# A nanobody against a Paracoccus thermonuclease family protein

Target, the thermonuclease family protein: MSGGWVKTVVMMTGLALAVTGCRAPVGVDPAEIQVVDGDTIRWQGQRIRLQGLDTPELFSPQCPAELAAARAARDALRGRLAAAQRAELRIAPELDRYGRGLARLALDGEDVARAMIRVGHARPYDGGARPGWCG

Starting nanobody: DVQLQESGGGLVQAGGSLRLSCAASGSVSSMSLMGWWRQAPGKEREFVARITSRGSILLADSVKGRFTISIDSAENTLALQMNRLKPEDTAVYYCFARRRGQYWGQGTQVTVSS

Backbone model:
Amino acid sequence: MSGGWVKTVVMMTGLALAVTGCRAPVGVDPAEIQVVDGDTIRWQGQRIRLQGLDTPELFSPQCPAELAAARAARDALRGRLAAAQRAELRIAPELDRYGRGLARLALDGEDVARAMIRVGHARPYDGGARPGWCG
Amino acid sequence: DVQLQESGGGLVQAGGSLRLSCAASGSVSSMSLMGWWRQAPGKEREFVARITSRGSILLADSVKGRFTISIDSAENTLALQMNRLKPEDTAVYYCFARRRGQYWGQGTQVTVSS
Repeated sequence: MSGGWVKTVVMMTGLALAVTGCRAPVGVDPAEIQVVDGDTIRWQGQRIRLQGLDTPELFSPQCPAELAAARAARDALRGRLAAAQRAELRIAPELDRYGRGLARLALDGEDVARAMIRVGHARPYDGGARPGWCG
Repeated sequence: DVQLQESGGGLVQAGGSLRLSCAASGSVSSMSLMGWWRQAPGKEREFVARITSRGSILLADSVKGRFTISIDSAENTLALQMNRLKPEDTAVYYCFARRRGQYWGQGTQVTVSS
């Protein structure tokens, strides 16, 4: 799907059926990634939901503790991006039901979902129900 | 190969101000990004602020409205102005620079007493 095709699915994908094969990671400049919240970024004008993690809600928190944790998670992701030399996105072929891209993000070879979970800013997430953050 | 040296740390009362400086051995204009991180005892190093070569500034939510980051090209330094300091700002503050590599200073202690 190189060569004679126009740009990637992010730029020009029609309604063609999703390809089930692996996509190669896309190398990106970390400075070109904008953090929306702890599990959502914007890149090249596209909102992208980061796969593998769930973070507290920044824009519709259910309690003050959730808002504080959401701000901390956003700052943690911002810091990881600012310090990173290299970023890689592994972008899924389909959008989610809200029109966002779906991707894994690695910074200097470390998966962001795993790093954010390890330090307590995120929980593992595989698409199911999301427990709350208000205890 | 960039060497970074912080200065301006110290002890200050809550509500007070400090100004940190970071001297760089290479031109600050040659860095793609410079910034400040901090580490309190027993915690992970956390982001405070950064400025890119294009002048884009980002501050952590925890310091927004109180801290200001700037570059002084004439002095070849990165600065962090810290106002309305709180005890929770107590940490070692590290200067960071990115050019083809990643470079950290040795850190300067900031202690905010209540």

The site is a helical target surface, charged at R71, R74, D75 and R78 and rich in small side chains from G79 to A84, with Q85, D108 and V119 nearby. The binder meets the helix largely through its framework and CDR2, while CDR3 reaches target residues 82–85 and D108.

All structures and binding outcomes here are computed, not measured. Numbering is sequential along each chain, without an antibody scheme. Mutations are always in the binder, and each design is built from and compared with the reference, the best design so far.

## S56E/G101R/Q102P

Gain, loss or no change from S56E/G101R/Q102P?

Prediction: A large loss, with no reliable pose. In CDR3, Q102 hydrogen-bonds to target D108 and the backbone of target A83, which proline's side chain cannot do. G101 only grazes target Q85 and S56 has no steady contact, so proline is the likeliest cause, though untested alone.

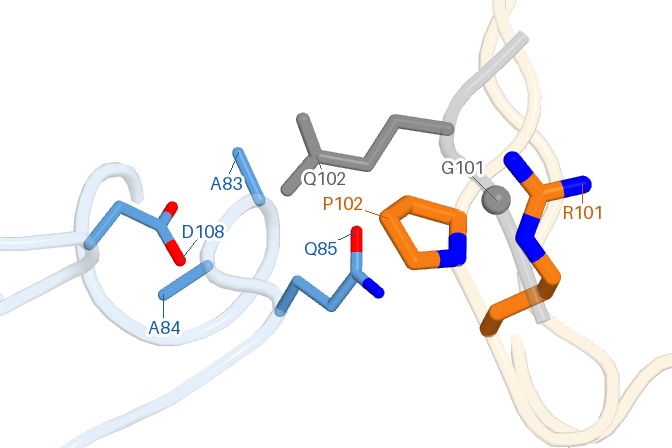
Q102P and G101R near target A83, A84, Q85 and D108, with old side chains gray, new ones orange and target residues blue. Throughout, dashed lines are the polar contacts of just the one model drawn; the text follows the consensus of the predictions, so the two can differ.

## M31F

Should I worry that M31F might wreck binding?

Prediction: No, it should enhance binding. Neither methionine nor phenylalanine at this CDR1 position touches the target steadily, so the contacts leave the gain unexplained. M31F joins the reference.

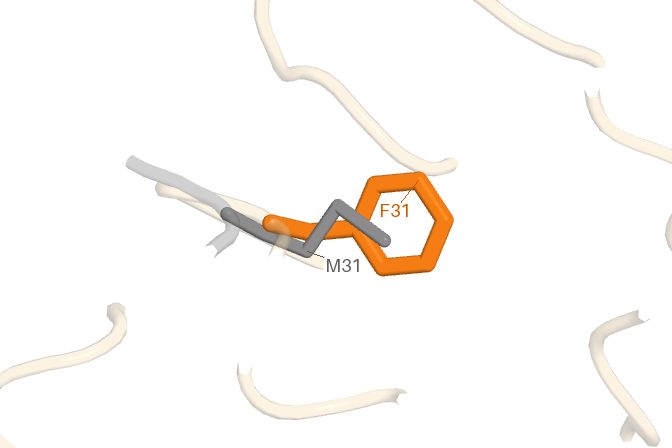
M31F, with no target residue close enough to draw.

## L58A/R99K/G101T

How does L58A/R99K/G101T alter recognition of the target?

Prediction: Recognition worsens sharply, and no dependable pose emerges. L58 in CDR2 rests against target R78, and alanine offers much less surface. R99 has no steady partner, while threonine may restrict a backbone that G101 leaves flexible. Their effects cannot be separated.

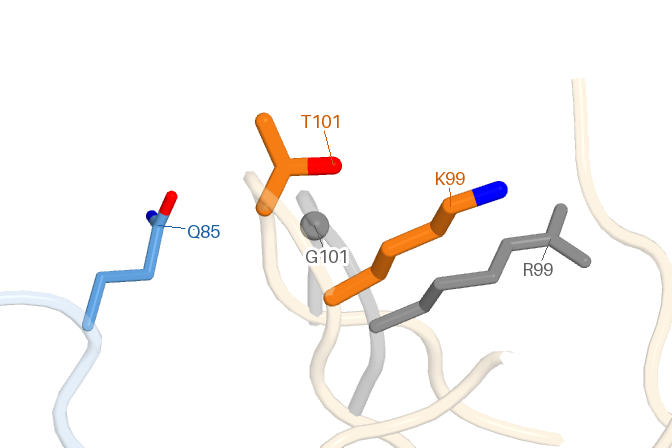
G101T and R99K near target Q85.

## Q102Y

Should I prioritize Q102Y when choosing binders to make?

Prediction: No, binding falls steeply and the pose becomes uncertain. This single mutation shows that position 102 matters. Glutamine lies against target Q85 and hydrogen-bonds to A83, Q85 and D108; a rigid aromatic ring probably fits that polar arrangement poorly.

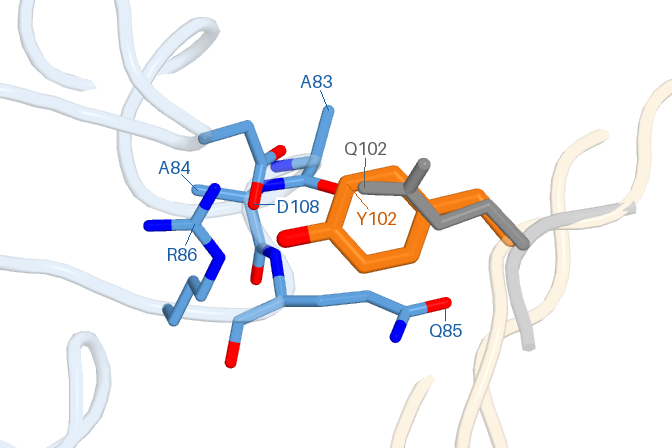
Q102Y laid onto the reference pose, near target A83–R86 and D108.

## L58D/R98M/R100H

If L58D/R98M/R100H were made, would binding suffer?

Prediction: Yes, badly, with no convincing pose. R98 hydrogen-bonds to the backbone of target A82 and A84, and methionine's side chain has no donor to do so. R100 bonds to target Q85 through its own backbone, which histidine could in principle preserve. Aspartate at 58 might pair with target R78, but gives up leucine's nonpolar surface.

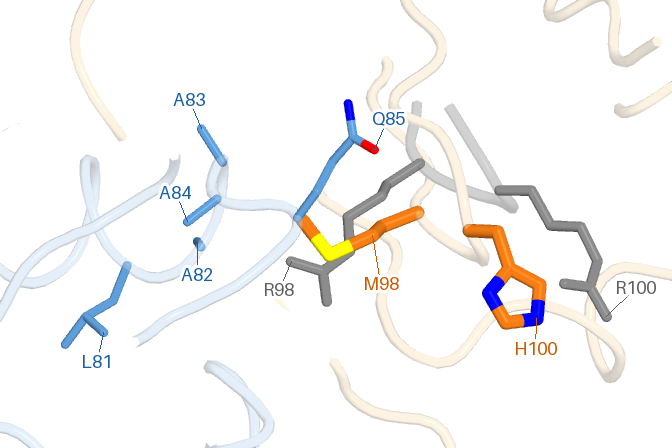
R98M and R100H near target L81–Q85.

## L58D/F96Y/Q102Y

Gain, loss or no change from L58D/F96Y/Q102Y?

Prediction: A large loss, without a reliable pose. Q102Y is damaging alone and could account for it. The design therefore says little about placing a charge beside target R78, or adding a hydroxyl to F96, which sits against target A83.

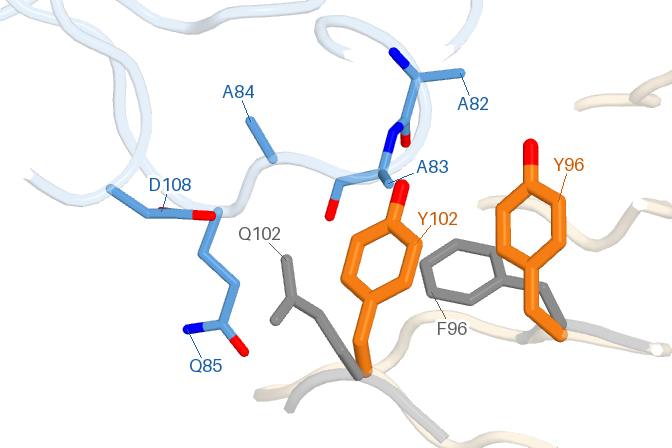
Q102Y and F96Y laid onto the reference pose, near target A82–Q85 and D108.

## F96W/R100F/Q102I

I'm worried F96W/R100F/Q102I might wreck binding. Should I be?

Prediction: Yes, binding worsens greatly and no pose is trustworthy. Isoleucine lacks the side-chain hydrogen bonding of Q102, and tryptophan may crowd target A83. R100F also removes a charge near target Q85, so no single mutation can be blamed.

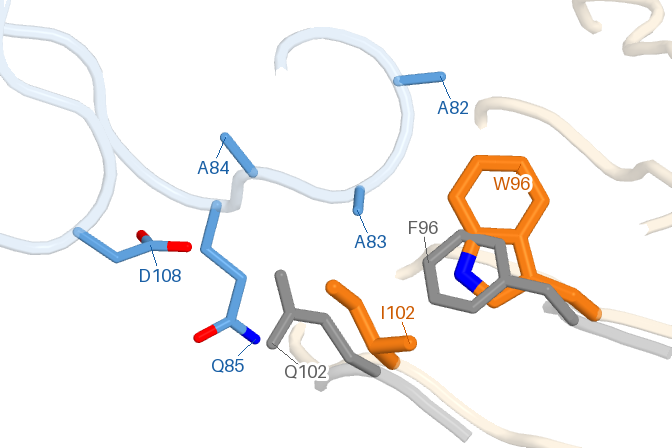
Q102I and F96W near target A82–Q85 and D108.

## R54K/R99K/R100S

How does R54K/R99K/R100S change the way the binder recognises the target?

Prediction: Recognition improves, and all three mutations enter the reference. Position 54 in CDR2 still has no steady contact, K99 now brushes target Q85, and S100 only grazes Q85 where R100 made a backbone hydrogen bond. These contacts do not explain the gain, but arginine appears dispensable at all three positions.

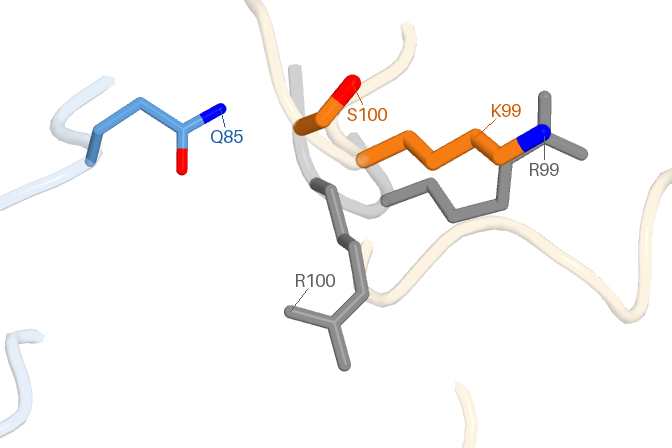
R100S and R99K near target Q85.

## L59G/F96W/R98M

Does L59G/F96W/R98M deserve priority?

Prediction: No, binding drops heavily, leaving no credible pose. R98M again removes the donor for the target's A82 and A84 backbone, and F96W again adds bulk at target A83. L59 only skims target R78, though glycine could loosen the binder's strand there.

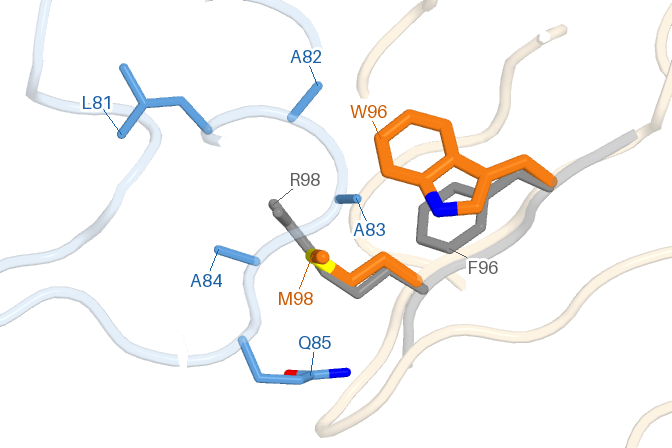
R98M and F96W laid onto the reference pose, near target L81–Q85.

## L58Y/R98N/K99R

Would binding suffer with L58Y/R98N/K99R?

Prediction: Yes, severely, and the pose is unresolved. Asparagine can donate hydrogen bonds, but is uncharged and may be too short to reach the target backbone as R98 does. Tyrosine adds bulk against target R78, while K99R merely restores an earlier residue near target Q85.

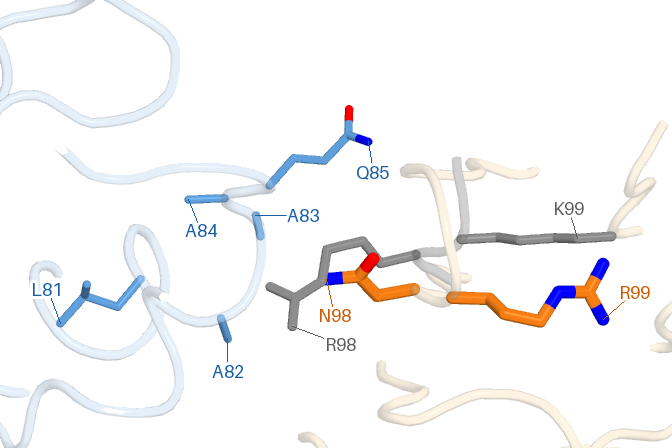
R98N and K99R near target L81–Q85.

## F96M/R98V/K99S

Gain, loss or no change from F96M/R98V/K99S?

Prediction: A large loss, with no dependable pose. Valine cannot replace R98's bonds to target A82 and A84, and methionine removes the flat ring against target A83. K99 has only a glancing contact with target Q85, making K99S a weaker suspect.

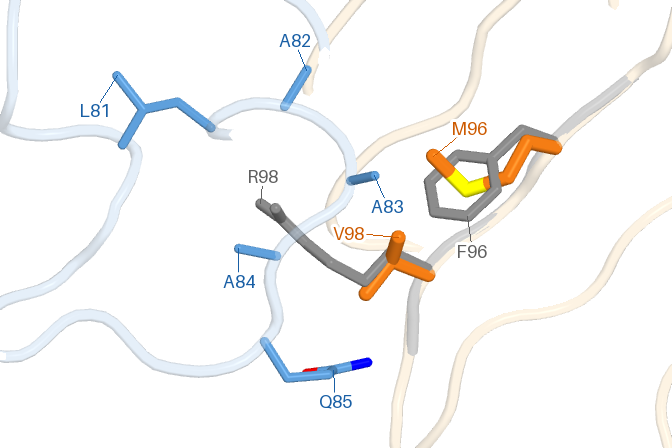
R98V and F96M laid onto the reference pose, near target L81–Q85.

## I57T/R98K/Q102K

Is there reason to fear that I57T/R98K/Q102K wrecks binding?

Prediction: No, it should enhance binding, and all three mutations are carried forward. K98 keeps the hydrogen bonds to the target's A82 and A84 backbone, though it no longer leans on Q85. K102 keeps the bond to target A83, lies against A84 and Q85, and turns the hydrogen bond with D108 into a salt bridge.

That charge pairing is a plausible source of the gain, but is not isolated. Position 57 has no steady contact before or after, and binder D61 gains contact with target R71.

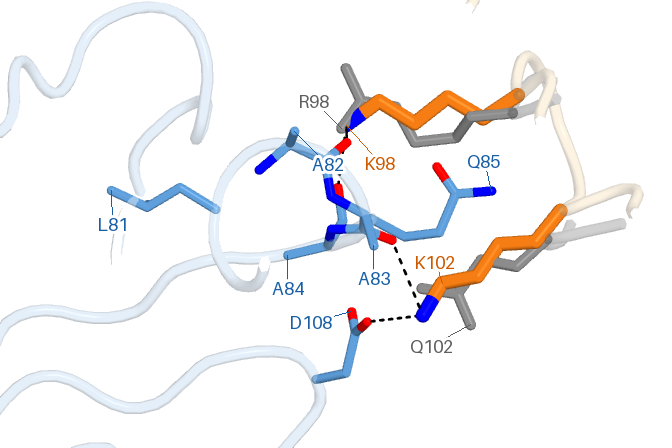
R98K and Q102K near target L81–Q85 and D108.

## L33I/L59F/K102A

How does L33I/L59F/K102A alter recognition?

Prediction: Recognition worsens greatly. A102 loses all of lysine's steady contacts, including the salt bridge to target D108. Position 33 in CDR1 shifts from target A82 to A83, and F59 loses the light touch on target R78. Binder F47, D61 and K98 also lose contacts with target R78, D75 and A82 respectively, suggesting a wider shift.

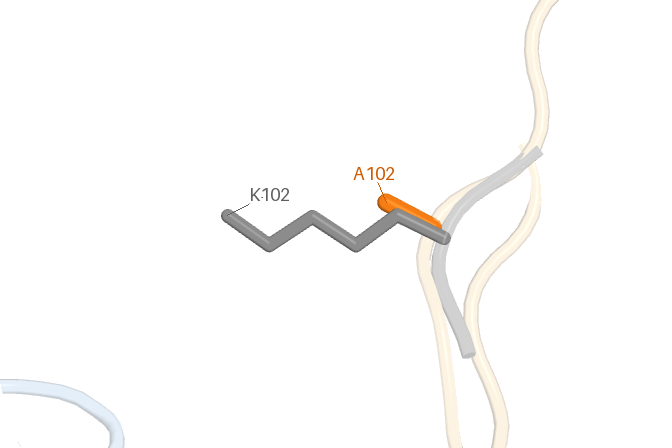
K102A, with the old binder laid onto the new pose and no target residue close enough to draw.

## K98M/G101A/K102W

Should K98M/G101A/K102W be high on my list to make?

Prediction: No, binding falls sharply and no reliable pose remains. Both lysines go, removing the charged groups that engage the target's A82–A84 backbone and D108. Alanine may also disturb G101's backbone hydrogen bond to target Q85.

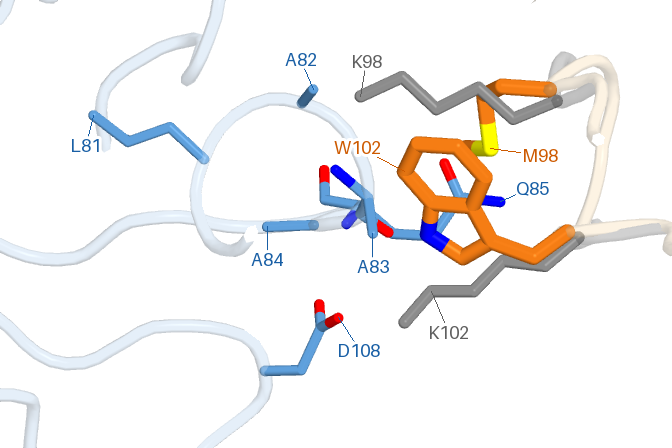
K102W and K98M laid onto the reference pose, near target L81–Q85 and D108.

## L33F/R50F/L59F

If L33F/R50F/L59F were made, would binding suffer?

Prediction: Yes, greatly, with no convincing pose. L33 sits against target A82, which R50 in CDR2 also brushes, so two new rings may overcrowd that spot. L59F adds further bulk near target R78.

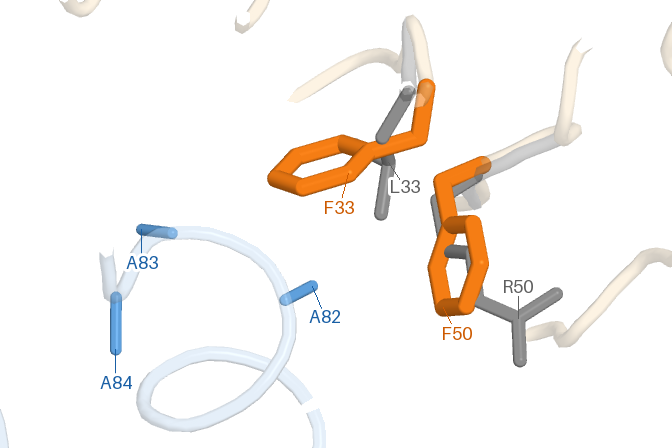
L33F and R50F laid onto the reference pose, near target A82–A84.

## L58T

Gain, loss or no change from L58T?

Prediction: A large loss. Threonine still touches target R78, and binder R50 gains contact with target A82, so the contacts alone do not explain it. Leucine's size and nonpolar shape may suit arginine's long side chain, which would also fit the losses in designs carrying alanine, aspartate or tyrosine here.

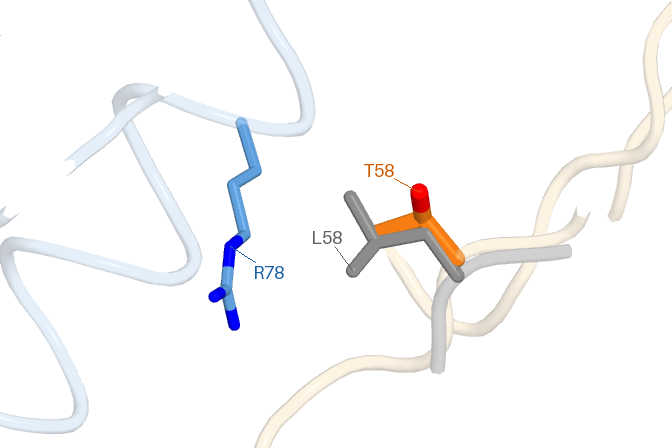
L58T beside target R78.

## What this target wants from a binder

The best design overall carries M31F/R54K/I57T/R98K/R99K/R100S/Q102K. Its modelled interface is confident, and it is predicted to bind far better than the start.

Final nanobody: DVQLQESGGGLVQAGGSLRLSCAASGSVSSFSLMGWWRQAPGKEREFVARITSKGSTLLADSVKGRFTISIDSAENTLALQMNRLKPEDTAVYYCFAKKSGKYWGQGTQVTVSS

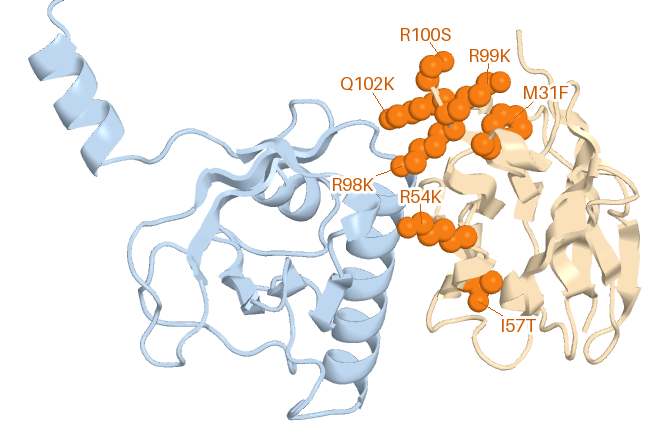
The final complex, with the target pale blue, the binder pale orange and side chains that differ from the start as orange spheres.

The predictions favor long hydrogen-bond donors at binder positions 98 and 102: lysine or arginine at 98 for the target's A82 and A84 backbone, and lysine or glutamine at 102 for A83 and D108. The best design has lysine at both, with S100 and G101 bonding to target Q85 through backbone contacts.

They also favor keeping L58 against target R78, and L33 and F96 against target A82 and A83. The framework contacts are never mutated, so their tolerance is unknown: W37 and F47 cover target G79, E44 meets V119, A60 meets D75, and D61 forms salt bridges with R74 and R78 despite the like charge of nearby D75.

The clearest things to avoid are tyrosine at 102 and threonine at 58, each predicted to be harmful alone. Uncharged residues at 98, nonpolar ones at 102, replacements for G101 and extra bulk near target A82 and A83 also look unfavorable, though that evidence comes only from combined mutations.